Designing a minibinder against a gammaproteobacterial response regulator

The target was a response regulator from Gammaproteobacteria, possibly a single domain of it: MGFSSFYRLFQRNRPATNKDRRTNRRVMPAEGTTVLIVDDSKTVRRIMSGMLHQSGYQTLEAEDGARGIELARNHKPNLIFMDVMMPGMDGFQATRKLQTDVDTQGIPVIIISGNRQATIQTWVRKIGATGFMAKPFERGEFFQRLESAIY

The starting minibinder was: NREVEEGLREAREVLDRATRELDRAWDKASPEERDKLYEAQSSVLYKQIKRVEAIIARRLPPDSPEAKRARRELDQIDYEAMAVLRDALER

Every structure and binding effect described here was computed, and none was measured.

The first candidate carried S42A, at a serine in the binder's second helix that hydrogen-bonded to the target's D90. It came out far behind the starting design in the prediction, with no reliable placement on the target. Alanine lacks the hydroxyl, so that small hydrogen bond probably helped locate the helix.

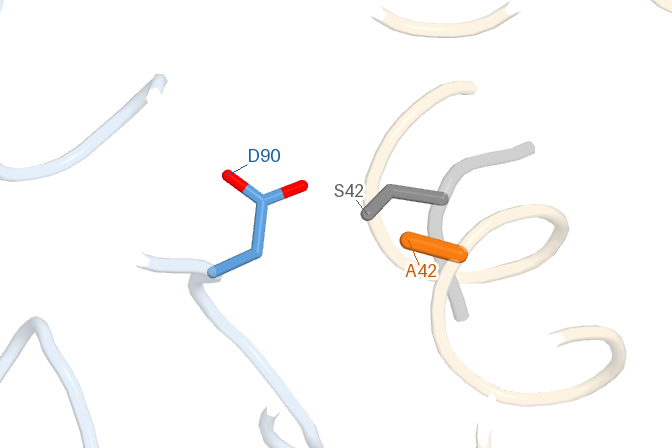
Binder mutation S42A beside target D90, with the old side chain in gray, the new one in orange and target residues in blue. Dashes in these pictures mark polar contacts in a single prediction; the text goes by what most predictions agree on, which may be fewer bonds.

D35N changed an aspartate on the same helix that formed a salt bridge with target K97. This was computed to be strongly unfavorable, and the binding position became uncertain. Asparagine keeps the shape but drops the charge, which suggests that the charge mattered.

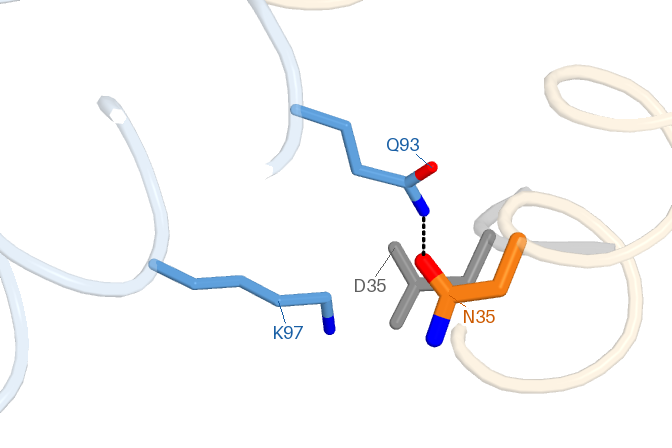
Binder mutation D35N with target Q93 and K97.

Next came E39Y/Y79F/A83L. Binder E39 rested against target G88. On the third helix, Y79 lay against target Q117, I120 and W123 and hydrogen-bonded to T119, while A83 also touched W123. The candidate was far less likely to bind, by the model, and no dependable complex emerged. Crowding or the missing hydroxyl could have been responsible, but the three effects could not be separated.

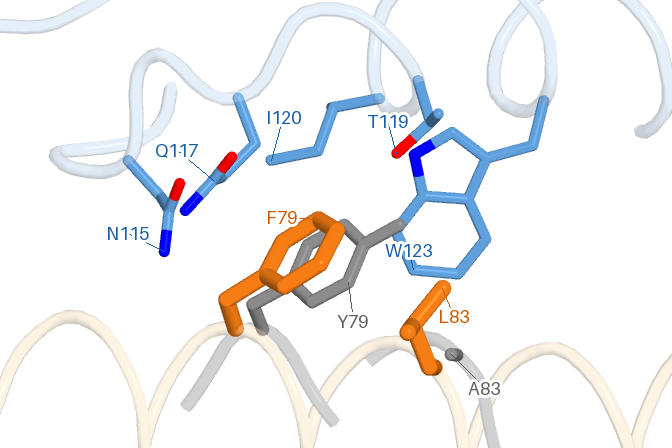
Binder mutations Y79F/A83L with target N115, Q117, T119, I120 and W123.

Y46F removed the hydroxyl from a second-helix tyrosine that hydrogen-bonded to target D40 and lay along the loop residues M85, M86 and P87. It came out behind in the prediction. The phenylalanine touched target V84, M85 and D90 instead. Binder K50 picked up D40 and the M85 backbone, and binder S43 bonded to the G88 backbone, but the third helix lost hydrogen bonds to target N115, Q117 and T119. Those distant losses may have outweighed the gains.

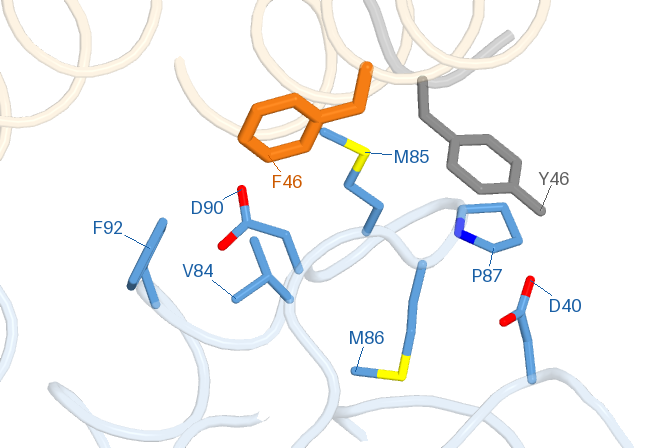
Binder mutation Y46F with target D40, V84, M85, M86, P87 and D90.

E39I replaced only the glutamate resting on target G88. The computed effect was very unfavorable, leaving the binder without a trustworthy position. A branched, nonpolar side chain may sit poorly against this loop.

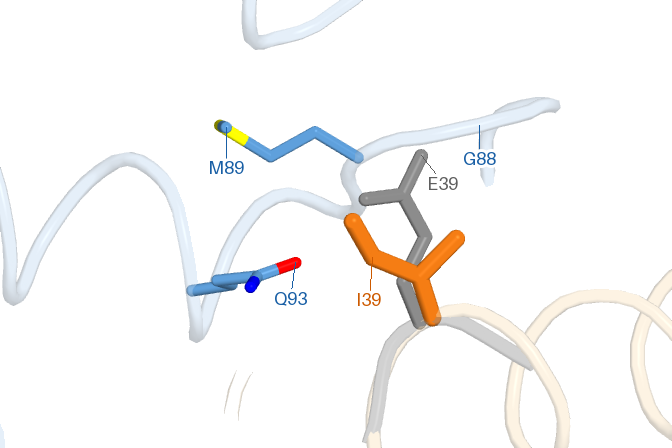
Binder mutation E39I, laid onto the earlier design's pose, with target G88, M89 and Q93.

L89A shortened a leucine near the end of the third helix, which touched target F92 and made a backbone hydrogen bond to R96. By the model, binding became much less likely, and the arrangement of the two proteins was unresolved. Alanine presumably left too little surface to cover F92.

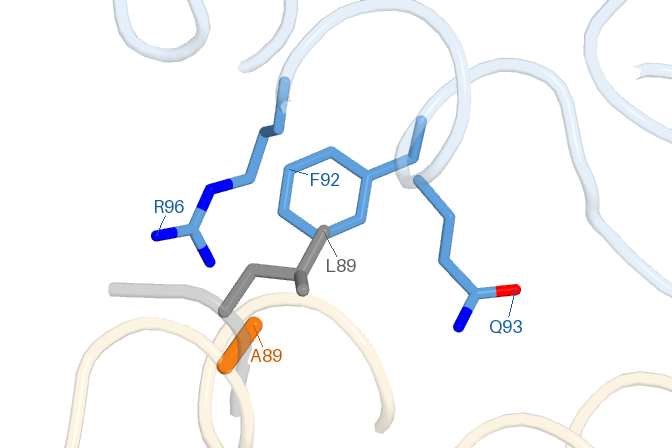
Binder mutation L89A with target F92, Q93 and R96.

With the starting design still the running best, D78H altered a third-helix aspartate that only grazed target M85 and N115. This candidate came out far ahead in the prediction and became the running best. The histidine settled against M85, and binder Y79 gained contact with N115. A ring is probably a better neighbor for methionine than a carboxylate, which is costly to shield from water.

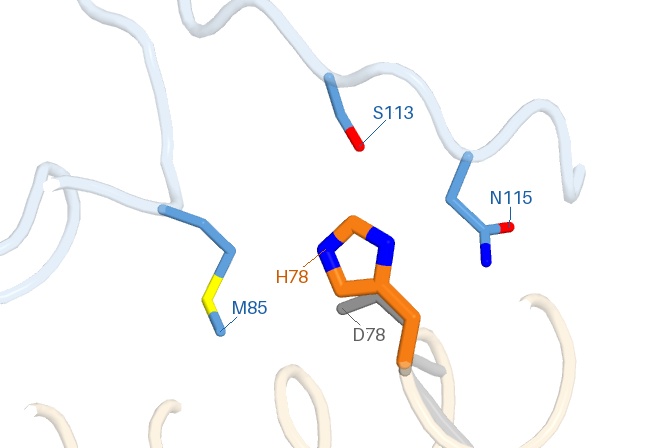
Binder mutation D78H with target M85, S113 and N115.

R86M changed a third-helix arginine lying against target F92 and W123. It was computed to be favorable and was carried forward with H78. Methionine kept both aromatic contacts and reached target I127. Binder E90 gained a salt bridge with target K126, although Y79 lost touch with I120. An uncharged chain likely suited this hydrophobic patch, especially as the arginine had sat near the positive K126 in the starting design.

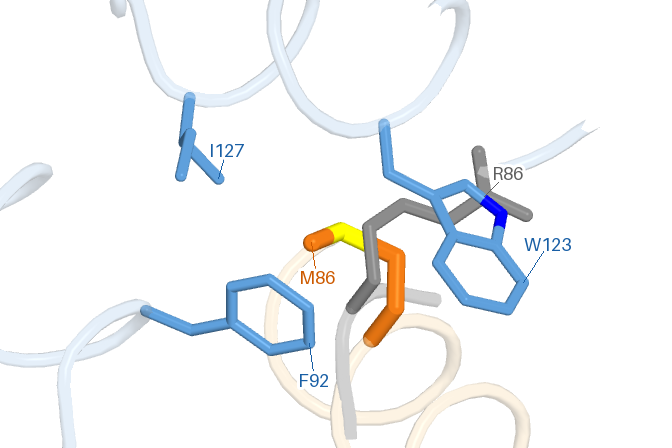
Binder mutation R86M with target F92, W123 and I127.

L89W enlarged the leucine that touched target F92 and R96 and bonded to R96 through the backbone. The prediction was essentially unchanged, so the running best stayed. Tryptophan touched only R96, while the binder's M86 lost target I127 and its E90 lost packing against K126. The added bulk apparently bought no better fit.

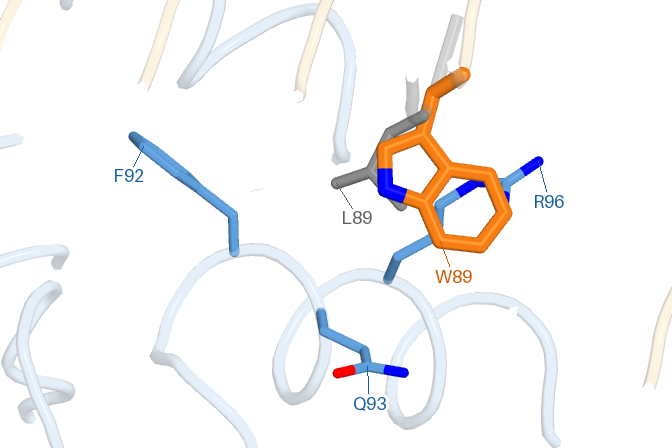
Binder mutation L89W with target F92, Q93 and R96.

Y46R/R69E/Y79N changed the tyrosine at target D40 and the M85 loop, an arginine with no lasting target contact, and the tyrosine at target Q117, T119 and W123. The candidate was less likely to bind, by the model. R46 kept the loop contacts and formed a salt bridge with D40, and E69 remained unengaged. N79 held Q117 and T119 but lost W123, a plausible cost, though no mutation was isolated.

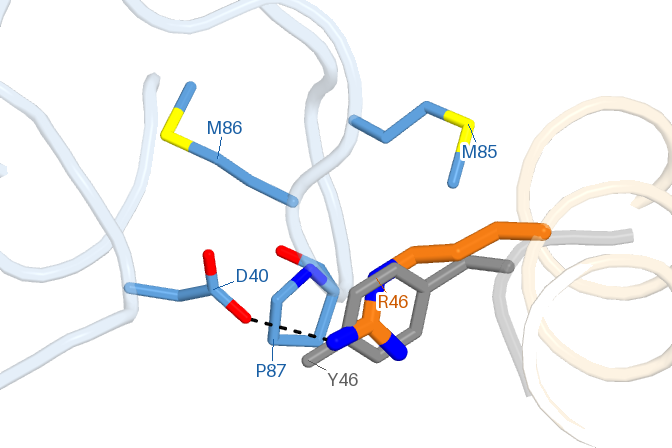
Binder mutation Y46R with target D40, M85, M86 and P87.

D35K/L45K/Q76K put lysines in place of the aspartate paired with target K97, a leucine brushing M85, and a glutamine hydrogen-bonded to Q117. It fell far behind in the prediction. K35 now faced a like charge, while K45 and K76 merely skimmed target D90 and Q117. Binder H78, M82 and L89 each lost a contact too. Repulsion from K97 would fit the D35N result, but the other lysines may have contributed.

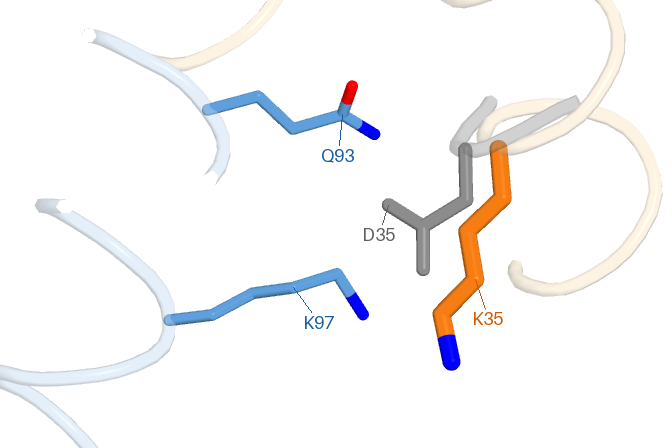
Binder mutation D35K with target Q93 and K97.

Y46F was then tried on the running best with H78 and M86, where the tyrosine still met target D40, M85, M86 and P87. This time it was computed to be neutral, and it was not kept. The ring again moved to target V84, M85 and D90, and binder K50 again took up D40 and the M85 backbone. The third helix lost no contacts, which may explain the milder outcome.

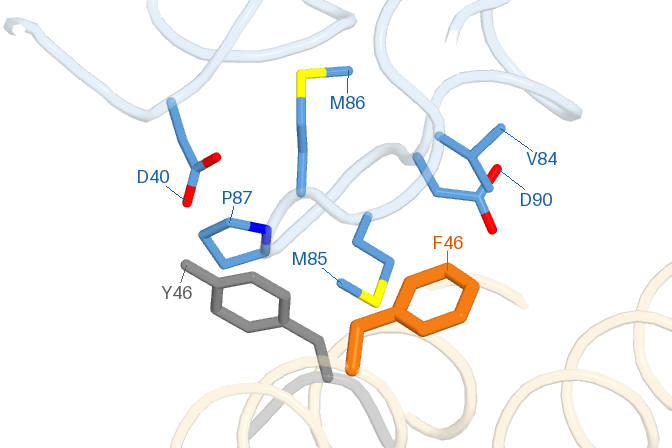
Binder mutation Y46F with target D40, V84, M85, M86, P87 and D90.

E39R reversed the charge of the glutamate against target G88. The candidate was about as likely to bind, by the model, and was set aside. Arginine lightly brushed target G88, M89 and Q93, and binder D35 gained a hydrogen bond to Q93. A negative charge seemed unnecessary at position 39.

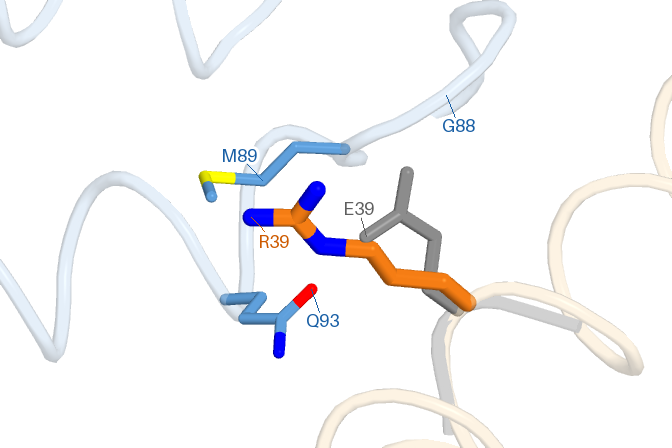
Binder mutation E39R with target G88, M89 and Q93.

E39Q removed the charge from that same glutamate at target G88. It came out level in the prediction, leaving the running best in place. Glutamine lay against target G88 and M89. The position seemed to accept long polar side chains of any charge, although isoleucine and tyrosine had been tried only on the starting design.

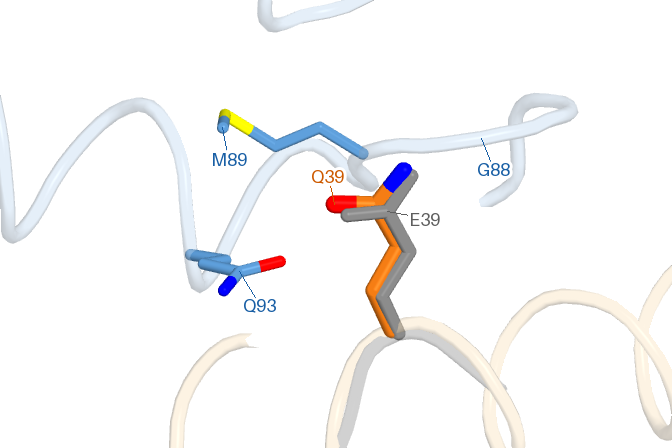
Binder mutation E39Q with target G88, M89 and Q93.

Y38H changed a second-helix tyrosine that hydrogen-bonded to target D90 and leaned on D90 and Q93. The computed effect was negligible, and the tyrosine stayed. Histidine preserved the hydrogen bond and the Q93 contact, while binder S42 closed in on D90 and binder L85 on target M85. Either ring could apparently give D90 a partner.

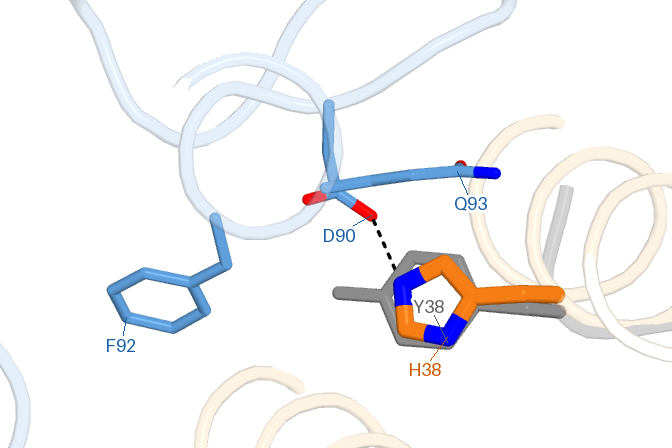
Binder mutation Y38H with target D90, F92 and Q93.

S42G/K68R/Y79N altered the serine bonded to target D90, a lysine without steady target contact, and the tyrosine at target Q117, T119 and W123. The combination was computed to be unfavorable. Neither G42 nor R68 engaged the target, N79 made only faint contacts, and binder D75 lost its backbone bond to target N115. The losses at 42 and 79 echoed earlier candidates, though their shares were unknown.

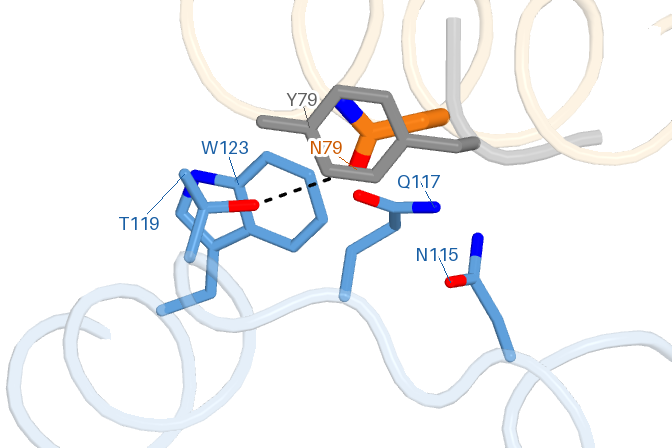
Binder mutation Y79N with target N115, Q117, T119 and W123.

Y38R/H78Y/L89W changed the tyrosine at target D90 and Q93, the histidine on M85, and the leucine at F92 and R96. This candidate was more likely to bind, by the model, and became the running best. R38 formed a salt bridge with D90 and kept Q93, Y78 touched both M85 and N115, and W89 spanned F92, Q93 and R96. Binder S42 also pressed against D90. Meanwhile, binder D75 and M82 lost target N115, and binder M86 lost I127. The new charge pair and broader rings may have helped, but none could be credited individually, and L89W alone had been neutral.

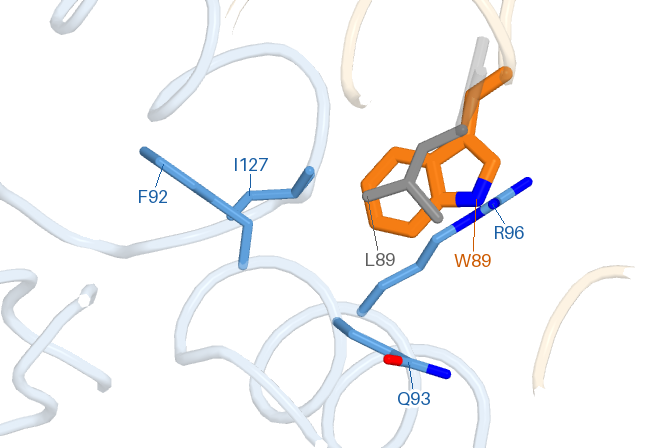
Binder mutation L89W with target F92, Q93, R96 and I127.

That candidate was the best overall. It differed from the start by Y38R/D78Y/R86M/L89W and came out far ahead of it in the prediction, with a confidently modelled interface.

Its sequence was: NREVEEGLREAREVLDRATRELDRAWDKASPEERDKLREAQSSVLYKQIKRVEAIIARRLPPDSPEAKRARRELDQIYYEAMAVLMDAWER

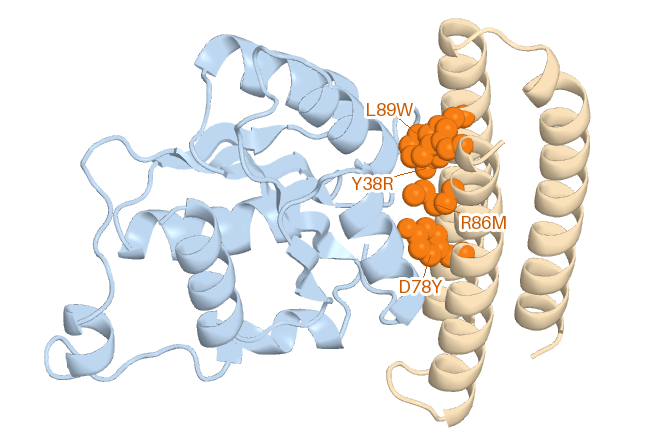
The final complex, with the target in pale blue, the binder in pale orange and side chains that differ from the start as orange spheres.

On the binder's second helix, the predictions favored polar partners for the target's charges: aspartate at 35 for K97, serine at 42 for D90, and a hydrogen-bond donor at 38, arginine in the best design, also for D90. Tyrosine at 46 covered the M85 loop and shared D40 with binder K50, though phenylalanine was tolerated in one background. Position 39 accepted long polar side chains.

On the third helix, they favored a ring at 78 against target M85, tyrosine at 79 against T119 and W123, methionine at 86 beside binder M82 on F92 and W123, and leucine or tryptophan at 89. Binder Q76 and E90 added polar links to target Q117 and K126. They argued against losing the negative charge at 35 or the hydroxyl at 42, isoleucine at 39, alanine at 89, aspartate at 78, arginine at 86 and, less certainly, replacing the tyrosine at 79.